The target was a PhoU domain-containing protein from a Nitrososphaeraceae archaeon, possibly just one domain of it.

Target sequence: MSSTSDRESRLSGLSRKLGHELDEDFRRAGNRLRDILIRDFEREIALAEVFVDRNDLIEAAYHRTLAYAIHNTLRDLEMMIG

Starting antibody Fv, numbered sequentially along each chain (H: heavy, L: light; target residues have no prefix): VH: QVQLQESGPGLVKPSETLSLTCTVSGGSLSSVDYYWGWIRQPPGKGLEWIGSIFLGTIKFYNPSLKSRVTISVDTSKNQFSLKMNSMTAADTAVYYCARQEFEFPENFPGHPHLSIDYWGQGTLVTVSS VL: QSALTQPPSVSGAPGQRVAISCTGSSANIGDGNGVHWYQQLPRTAPKLLIYGNNKRPSGVPDRFSGSQSGTSASLVITGLQPEDEADYFCQSYYGYRIAAVFGTGTKVTVL

Computed backbone of the complex, before any changes:
């Protein structure tokens, strides 16, 4: 019996388990942020449409720009948590 | 490669609701890079955008059709669907599902664009008594 | 929201150049929204031919080119081939909305 080999096997198993738990926490936090960004994107698009309807194209452009910045952030987040 | 397949009835009675489903293979309906849309084409006529869905939840509709259209997603089946109420003969058309690629232009502050890079084969829907 | 205006038809002999106009307004093409072009062969679904005014997807021959100026866009086919006989549609967006608007369509006939 090799007690050194047994300890190394148990440590490798624990290291893999901890790595998996950290990966899962990271994905959950990323998914929560994704949901917030999706809500914010939808709000900015809706505001841009309101200002288009009012023929206020400066305000519409502002909100459209914010929406597209959020869209780009969502793309970056998807690459991080993927 | 991505493939889009429409399914649903080819014949609908006046005043009834059209229900079509698009099955997507080779891609995710939840990708930030793509919008998923419905377009129709009356026989011998041009193309009309009906609506699109982004990230499974955010919906965009043609204002002229908005009151009678609903687009929904079933992520477990990788499908998105169209319902259109109160069908009339004027709604007879080939219906396409489509993938729209969202891309910022290289020359900011230009506008982002949604090109349709994949189309389904189309399904003819006839509205007849 | 009006469709973008295209000529109903254009024609040319094999090897010639044809151009298809797509006329919009300040609310769509003139607002800097990109113009896309689709080719629809008889009894088939459309396929993407040009995107972002002038970019060709992989597999599209370089005899197809696009441009945009002011409130209008143009698709040019040089070296016209019999297989180019199809309907062609332009597409843009209305204002700052993510709302597609298509052109009325142009039938290209190869003589």
């Amino acid at each position: 019996m090799s007690s050194t080999s047994d300890r190394e096997s148990r440590l490798s198993g624990l290291s893999r388990k901890l790595g998996h738990e950290l990966d899962e926490d990271f994905r959950r936090a990323g998914n929560r942020l994704r949901d917030i960004l999706i809500r914010d994107f939808e709000r900015e698009i809706a505001l841009a449409e309101v200002f288009v309807d009012r023929n206020d194209l400066i305000e519409a452009a502002y909100h459209r720009t914010l929406a597209y910045a959020i869209h780009n952030t969502l793309r970056d987040l998807e690459m991080m948590i993927g | 490669q991505v493939q889009l397949q429409e399914s649903g009835p080819g014949l609908v009675k006046p005043s009834e609701t059209l229900s079509l489903t698009c099955t997507v293979s080779g891609g995710s309906l939840s990708s930030v890079d793509y919008y998923w849309g419905w377009i129709r084409q009356p026989p011998g006529k041009g193309l009309e955008w009906i609506g699109s869905i982004f990230l499974g939840t955010i919906k965009f509709y043609n204002p002229s059709l908005k009151s009678r259209v609903t687009i929904s997603v079933d992520t477990s089946k990788n499908q998105f669907s169209l319902k259109m109420n109160s069908m009339t003969a004027a709604d007879t058309a080939v219906y396409y599902c489509a993938r729209q690629e969202f891309e910022f232009p290289e020359n900011f502050p230009g506008h982002p664009h949604l090109s349709i890079d994949y189309w389904g084969q189309g399904t003819l829907v006839t509205v007849s008594s | 929201q009006s469709a973008l205006t295209q000529p109903p038809s254009v024609s040319g002999a094999p090897g010639q150049r044809v151009a298809i106009s797509c006329t919009g307004s300040s609310a769509n093409i003139g607002d800097g929204n990109g113009v896309h072009w689709y080719q629809q062969l008889p009894r088939t679904a459309p396929k993407l031919l040009i995107y972002g005014n002038n970019k060709r997807p992989s597999g599209v021959p370089d005899r197809f080119s696009g441009s945009q100026s002011g409130t209008s866009a143009s698709l040019v086919i040089t070296g016209l081939q019999p297989e180019d006989e199809a309907d062609y549609f332009c597409q843009s967006y209305y204002g700052y909305r993510i709302a597609a608007v298509f052109g009325t369509g142009t039938k290209v006939t190869v003589l």

Nothing here was measured: every structure and every effect on binding is a prediction.

## Round 1: L:Ile98

The first change was L:p.Ile98Phe in CDR-L3, where isoleucine rested against Tyr68. As a result, predicted affinity toward the target was gained, and the variant became the current lead. Phenylalanine kept Tyr68 and also reached Ile45 and Arg64, probably because its broad ring covered more of this largely nonpolar surface.

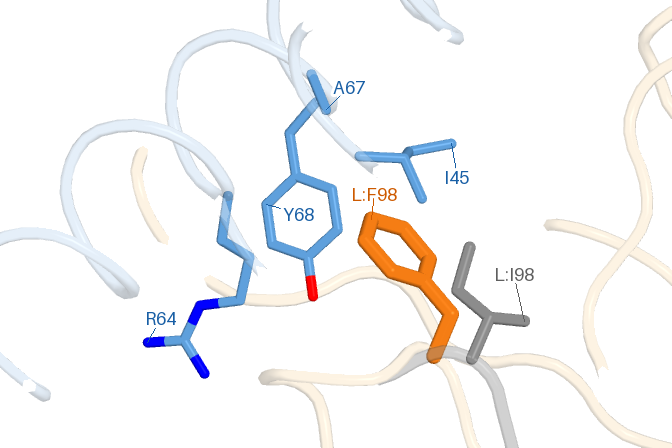
L:p.Ile98Phe beside Ile45, Arg64 and Tyr68, with the old side chain gray, the new one orange and target residues blue. Only one of the repeated predictions is pictured each time, with dashes for its possible hydrogen bonds; a bond that most other predictions lack is treated as absent in the text.

## Round 2: H:Phe104

H:p.Phe104Tyr added a hydroxyl to a CDR-H3 ring that lay against Asn72. Modelled binding remained comparable, so the current lead stayed. Tyrosine touched Tyr68 as well as Asn72, but H:Val32 lost its backbone hydrogen bond to Glu78, and the two effects may have cancelled.

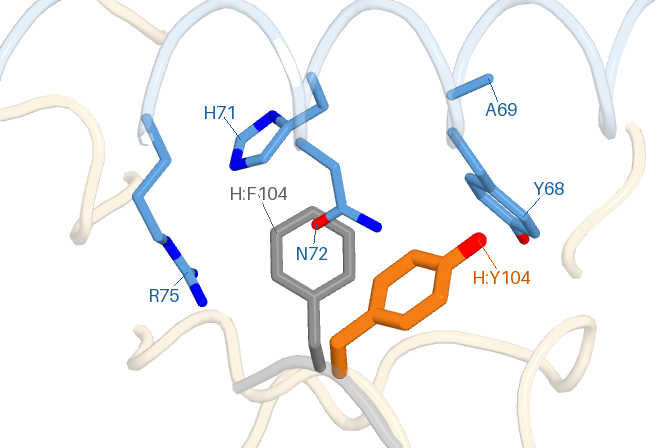
H:p.Phe104Tyr near Tyr68, His71, Asn72 and Arg75.

## Round 3: L:Tyr96

L:p.Tyr96Thr replaced a CDR-L3 ring that spanned Val52, Ala60, Ala61 and Arg64. For predicted binding, the change was detrimental, and it was dropped. Threonine met Ala48, Val52 and Arg64 but no longer reached Ala60 or Ala61. Alanines leave room on a helix surface, which a short side chain probably could not fill.

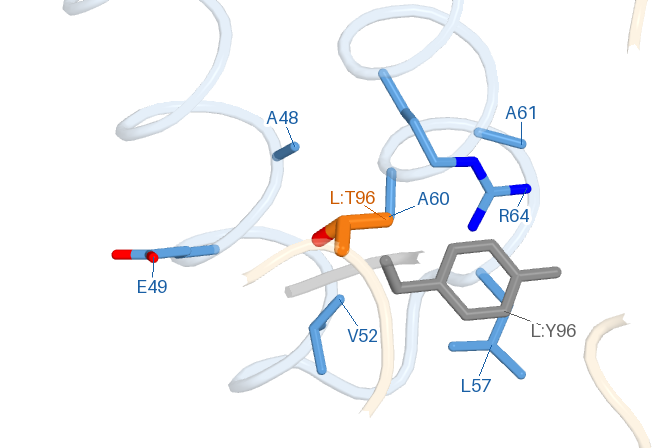
L:p.Tyr96Thr with Ala48, Val52, Ala60, Ala61 and Arg64.

## Round 4: H:Gln100 and L:Asn33

H:p.Gln100Glu + L:p.Asn33Phe altered CDR-H3 and CDR-L1 residues that had no steady target contact in the current lead. The variant was expected to bind more strongly, and both changes were carried forward. H:Glu100 still made no lasting contact, while L:Phe33 only grazed Arg64 and Tyr68. These contacts hardly explained the gain, and neither change could be credited alone.

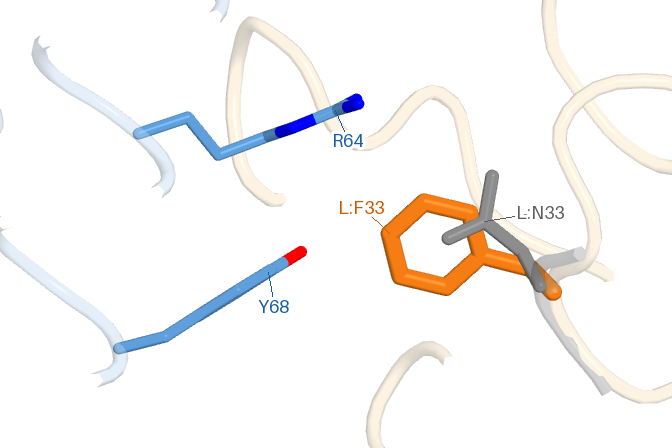
L:p.Asn33Phe beside Arg64 and Tyr68.

## Round 5: Three CDR-L3 positions

Next came L:p.Tyr96Ile + L:p.Arg97Phe + L:p.Phe98Trp. L:Tyr96 covered its patch around Ala60, L:Arg97 touched Val52 and formed salt bridges with Glu49 and Asp53, and L:Phe98 contacted Ile45 and Tyr68. The combination was likely a poorer binder than the current lead and was set aside.

L:Ile96 now lay against Glu49 and L:Phe97 against Tyr68, while L:Trp98 touched Ile45 and hydrogen-bonded to Glu49. The loop had apparently shifted, giving up the alanine patch and its salt bridges, though no single change could be blamed.

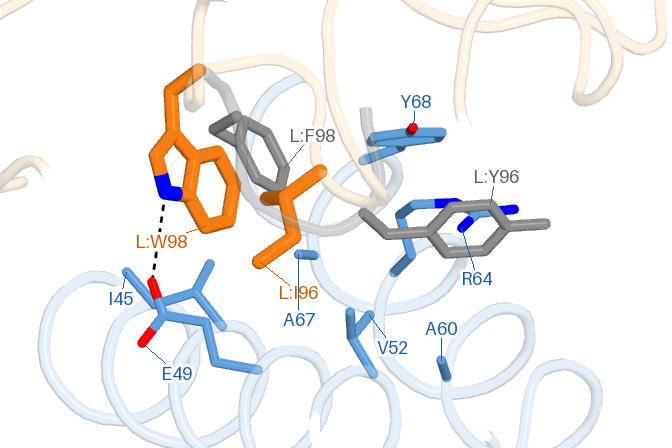
L:p.Tyr96Ile + L:p.Phe98Trp among Ile45, Glu49, Val52, Ala60 and Tyr68.

## Round 6: L:Arg97 and L:Phe98

L:p.Arg97Val + L:p.Phe98Met replaced the arginine paired with Glu49 and Asp53 and the ring contacting Ile45 and Tyr68. Much predicted affinity was lost, and the pair was discarded. Valine touched Glu49 and Val52 but could form no salt bridge, and methionine retained only Tyr68. Losing the charge pairing, the aromatic coverage or both could have been responsible.

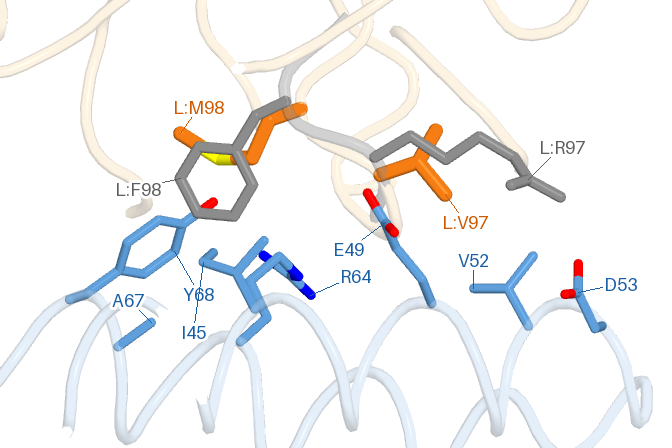
L:p.Arg97Val + L:p.Phe98Met near Ile45, Glu49, Val52, Asp53 and Tyr68.

## Round 7: L:Phe98

L:p.Phe98Lys exchanged the ring against Ile45 and Tyr68 for a flexible, charged chain. Computed binding deteriorated sharply, so phenylalanine remained. The complex could not be modelled reliably, leaving lysine's contacts unknown. A positive charge plausibly suited neither the nonpolar Ile45 nor the nearby Arg64.

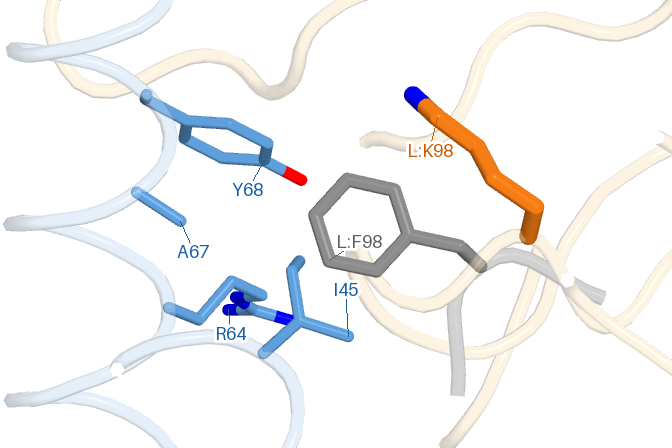
L:p.Phe98Lys laid onto the earlier design's pose, with Ile45, Arg64 and Tyr68.

## Round 8: H:Tyr35

H:p.Tyr35Asp altered a CDR-H1 residue that both leaned on His71 and hydrogen-bonded to it. In the prediction this was highly detrimental, and it was not kept. Aspartate made no steady contact, probably being too short to reach His71. The effect also spread: H:Phe104 and L:Phe98 lost Tyr68, and L:Arg97 lost its salt bridge to Glu49.

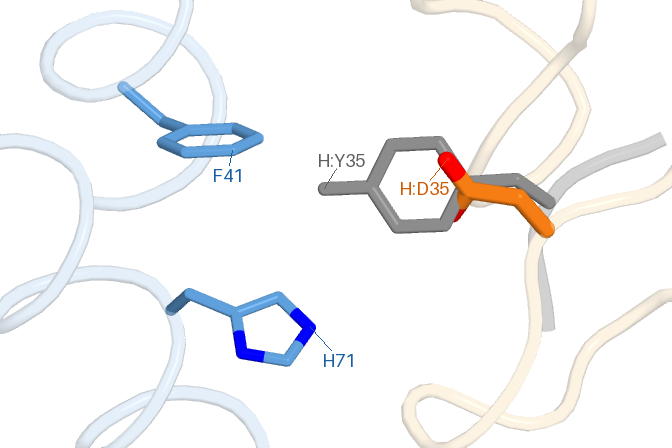
H:p.Tyr35Asp with Phe41 and His71.

## Round 9: H:Phe102

H:p.Phe102Trp enlarged a CDR-H3 ring that sat against His71. Binding was expected to be on par with that of the current lead, which was retained. Tryptophan touched both Tyr68 and His71, and its backbone hydrogen-bonded to Arg75. The site evidently had room for it, but the added contacts did not explain the level result.

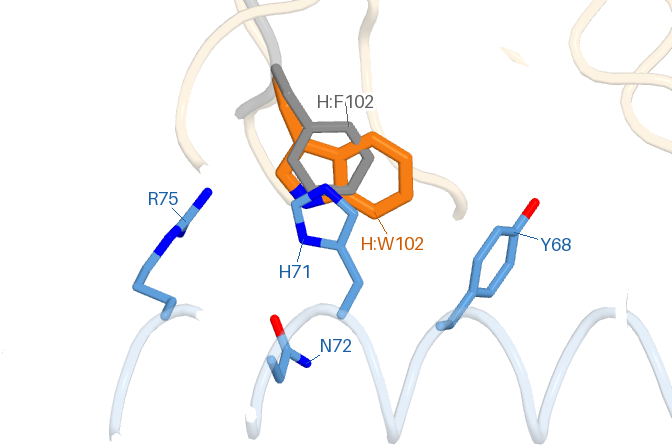
H:p.Phe102Trp near Tyr68, His71 and Arg75.

## Round 10: CDR-H2 and CDR-L1

In H:p.Leu55Trp + H:p.Phe60Val + L:p.Asp31Trp, the outgoing leucine touched Ile38, the phenylalanine touched Ile45, and the aspartate formed a salt bridge with Arg64. This variant was likely a far poorer binder and went no further.

H:Trp55 spread over Ile38, Phe41, His71 and Leu74, with a backbone hydrogen bond to Arg34, and L:Trp31 met Val52 and Ala60. However, H:Val60 fell out of contact, the Arg64 salt bridge vanished, and H:Phe54 lost His71. The new bulk may have displaced better-fitting interactions.

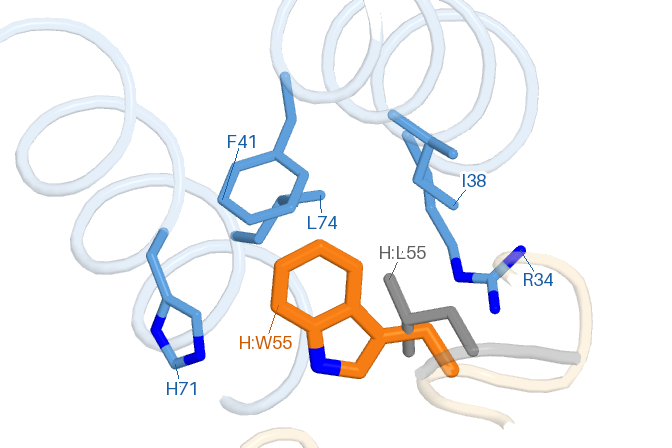
H:p.Leu55Trp among Arg34, Ile38, Phe41, His71 and Leu74.

## Round 11: CDR-H1 and CDR-H3

H:p.Asp33Ser + H:p.Phe102Trp + H:p.Phe104Tyr removed a negative charge close to Glu78 and revisited the rings against His71 (H:Phe102) and against Tyr68 and Asn72 (H:Phe104). Predicted affinity was gained, making this the current lead.

H:Ser33 had no steady contact, and H:Trp102 covered Tyr68 and His71. H:Tyr104 hydrogen-bonded to His71 and lay along His71, Asn72 and Arg75. Each aromatic change had been neutral alone, so the gain may have come from relieving charge repulsion, from the rings working together, or both.

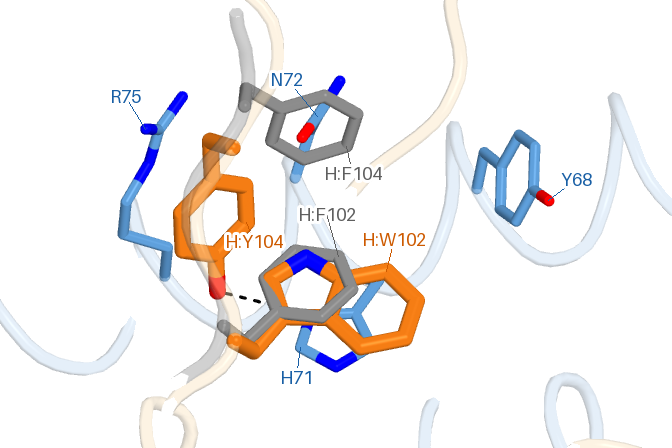
H:p.Phe102Trp + H:p.Phe104Tyr with Tyr68, His71, Asn72 and Arg75.

## Round 12: L:Phe98

L:p.Phe98Trp was now tried alone, on a ring that by this stage touched Phe41 and Ile45. Modelled binding improved, and the variant became the current lead. Tryptophan kept those partners and added Arg64 and Tyr68, while H:Phe60 regained Ile45. The larger ring probably bridged the two target helices more fully. This suggested that the accompanying changes had caused the loss in round 5, although the background also differed.

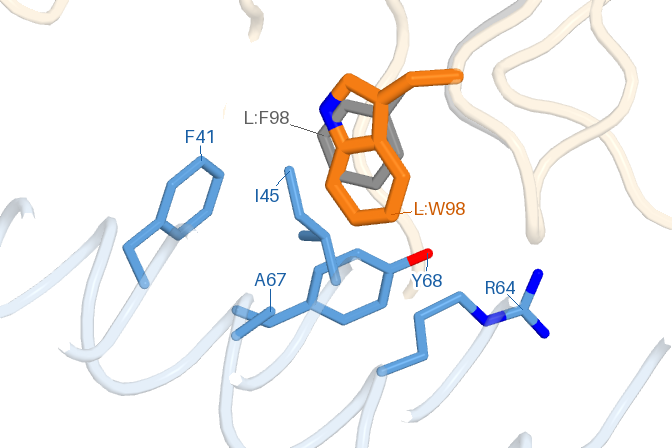
L:p.Phe98Trp among Phe41, Ile45, Arg64 and Tyr68.

## Round 13: L:Tyr96

L:p.Tyr96Val replaced the tyrosine that covered Val52, Ala60, Ala61 and Arg64 and now also hydrogen-bonded to Arg64. As far as predicted binding went, this was strongly detrimental, and tyrosine stayed. Valine held only Val52, and L:Trp98 lost Arg64. Like threonine and isoleucine before it, valine seemed to lack the reach this patch required.

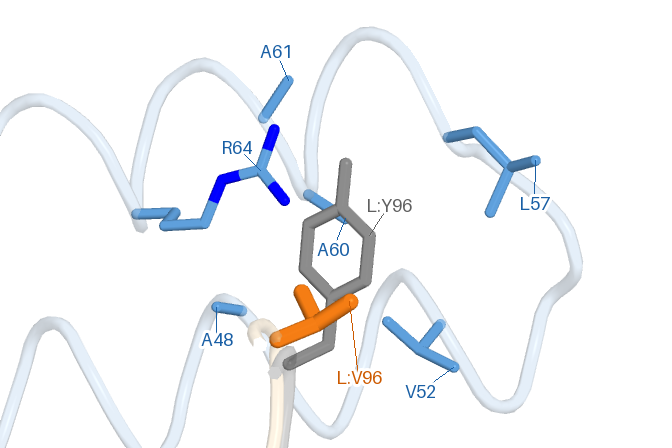
L:p.Tyr96Val near Val52, Ala60, Ala61 and Arg64.

## Round 14: H:His111

H:p.His111Ile altered a CDR-H3 residue that hydrogen-bonded to Tyr68. Binding was expected to be weaker than the current lead's, so histidine was kept. Isoleucine merely brushed Tyr68, and H:Tyr104 lost its bond to the His71 backbone. A nonpolar side chain cannot hydrogen-bond to a tyrosine hydroxyl, which probably contributed.

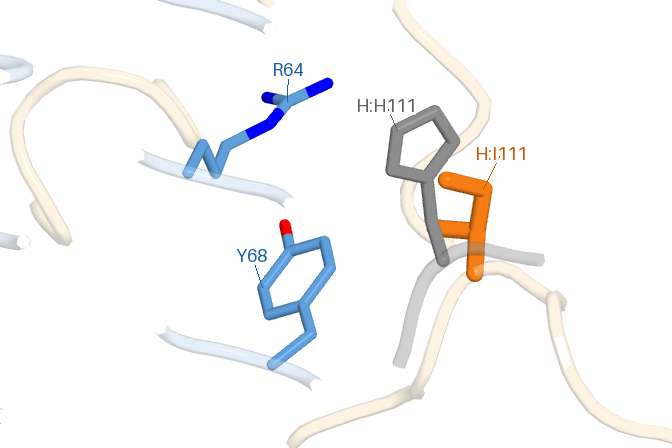
H:p.His111Ile beside Arg64 and Tyr68.

## Round 15: H:Tyr35, H:Tyr104 and L:Gly95

H:p.Tyr35His + H:p.Tyr104Arg + L:p.Gly95Ser replaced two tyrosines that hydrogen-bonded to His71, along with a CDR-L3 glycine that skimmed Arg64. The result was likely a much poorer binder and was not pursued.

H:His35 preserved a hydrogen bond to His71, and L:Ser95 made one to Arg64. H:Arg104 touched Asn72 and formed a salt bridge with Asp76, but left His71. L:Phe33 also lost Tyr68, and L:Trp98 lost Arg64. The new polar links apparently did not make up for the lost ring contacts.

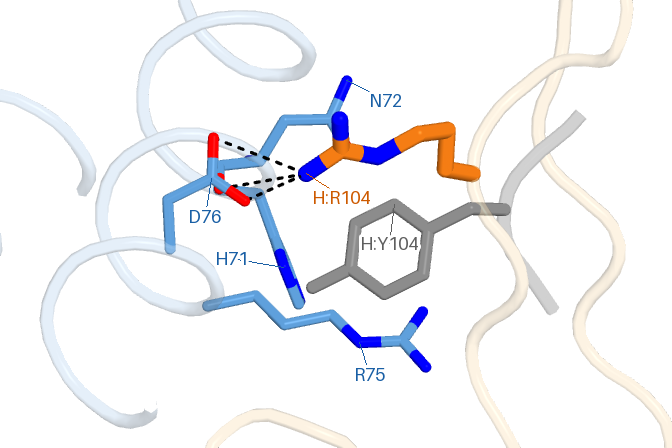
H:p.Tyr104Arg with His71, Asn72, Arg75 and Asp76.

## Round 16: H:Tyr35, H:Phe60 and H:Tyr104

H:p.Tyr35Leu + H:p.Phe60Leu + H:p.Tyr104Arg exchanged the same two tyrosines at His71 and the ring against Ile45. Predicted affinity fell steeply, leaving the current lead in place.

H:Leu35 made no stable contact, and H:Leu60 scarcely reached Ile45. H:Arg104 again paired with Asp76 and bonded to the Asn72 backbone, but sat close to the like-charged Arg75. Repulsion and lost aromatic contacts were both plausible causes, and the changes could not be separated.

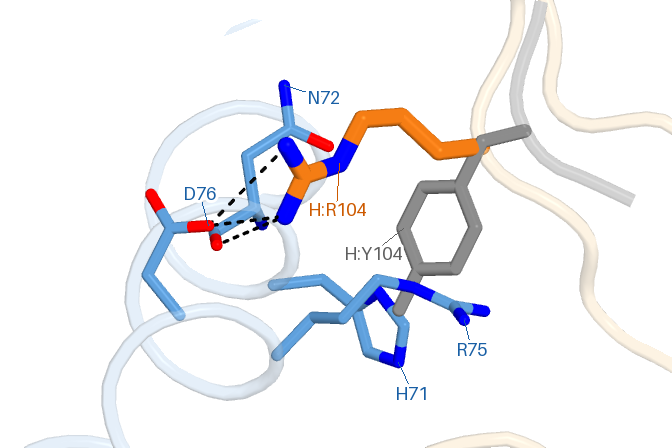
H:p.Tyr104Arg in this second combination, beside His71, Asn72, Arg75 and Asp76.

## The resulting design

The best design came from round 12 and was predicted to bind far better than the start, with a confidently modelled interface. It carried H:p.Asp33Ser + H:p.Gln100Glu + H:p.Phe102Trp + H:p.Phe104Tyr + L:p.Asn33Phe + L:p.Ile98Trp.

Final sequence: VH: QVQLQESGPGLVKPSETLSLTCTVSGGSLSSVSYYWGWIRQPPGKGLEWIGSIFLGTIKFYNPSLKSRVTISVDTSKNQFSLKMNSMTAADTAVYYCAREEWEYPENFPGHPHLSIDYWGQGTLVTVSS VL: QSALTQPPSVSGAPGQRVAISCTGSSANIGDGFGVHWYQQLPRTAPKLLIYGNNKRPSGVPDRFSGSQSGTSASLVITGLQPEDEADYFCQSYYGYRWAAVFGTGTKVTVL

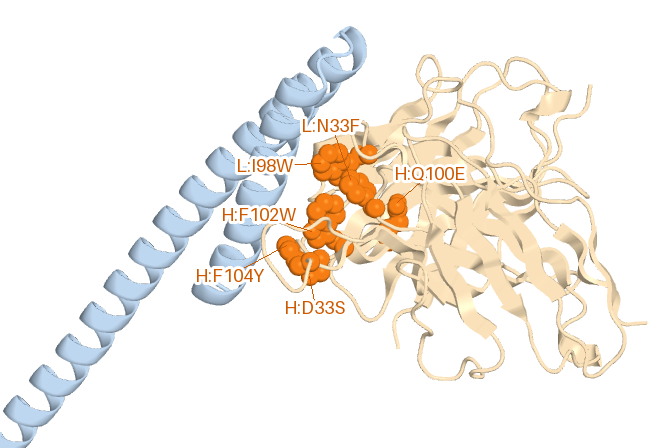
The whole final complex, with the target pale blue, the binder pale orange and side chains that differ from the start as orange spheres.

## What the predictions favored

The predictions favored aromatic coverage of the target's helices. The clearest cases were a large ring at L:98, ideally tryptophan, across Phe41, Ile45, Arg64 and Tyr68, and tyrosine at L:96 over Val52, Ala60, Ala61 and Arg64. Around His71, they favored tyrosine at H:35 and accepted either ring tried at H:102 and H:104. The nonpolar H:Phe54, H:Leu55, H:Ile58 and H:Phe60 covered Ile38, Phe41 and Ile45.

Polar partners completed the interface: H:His111 for Tyr68 and, on less direct evidence, L:Arg97 for Glu49 and Asp53 and L:Asp31 for Arg64.

The models argued against short side chains at L:96 or H:35, lysine at L:98, and adding bulk at the expense of salt bridges. Like charges, such as aspartate at H:33 near Glu78 or arginine at H:104 near Arg75, also looked best avoided, though neither was tested in isolation.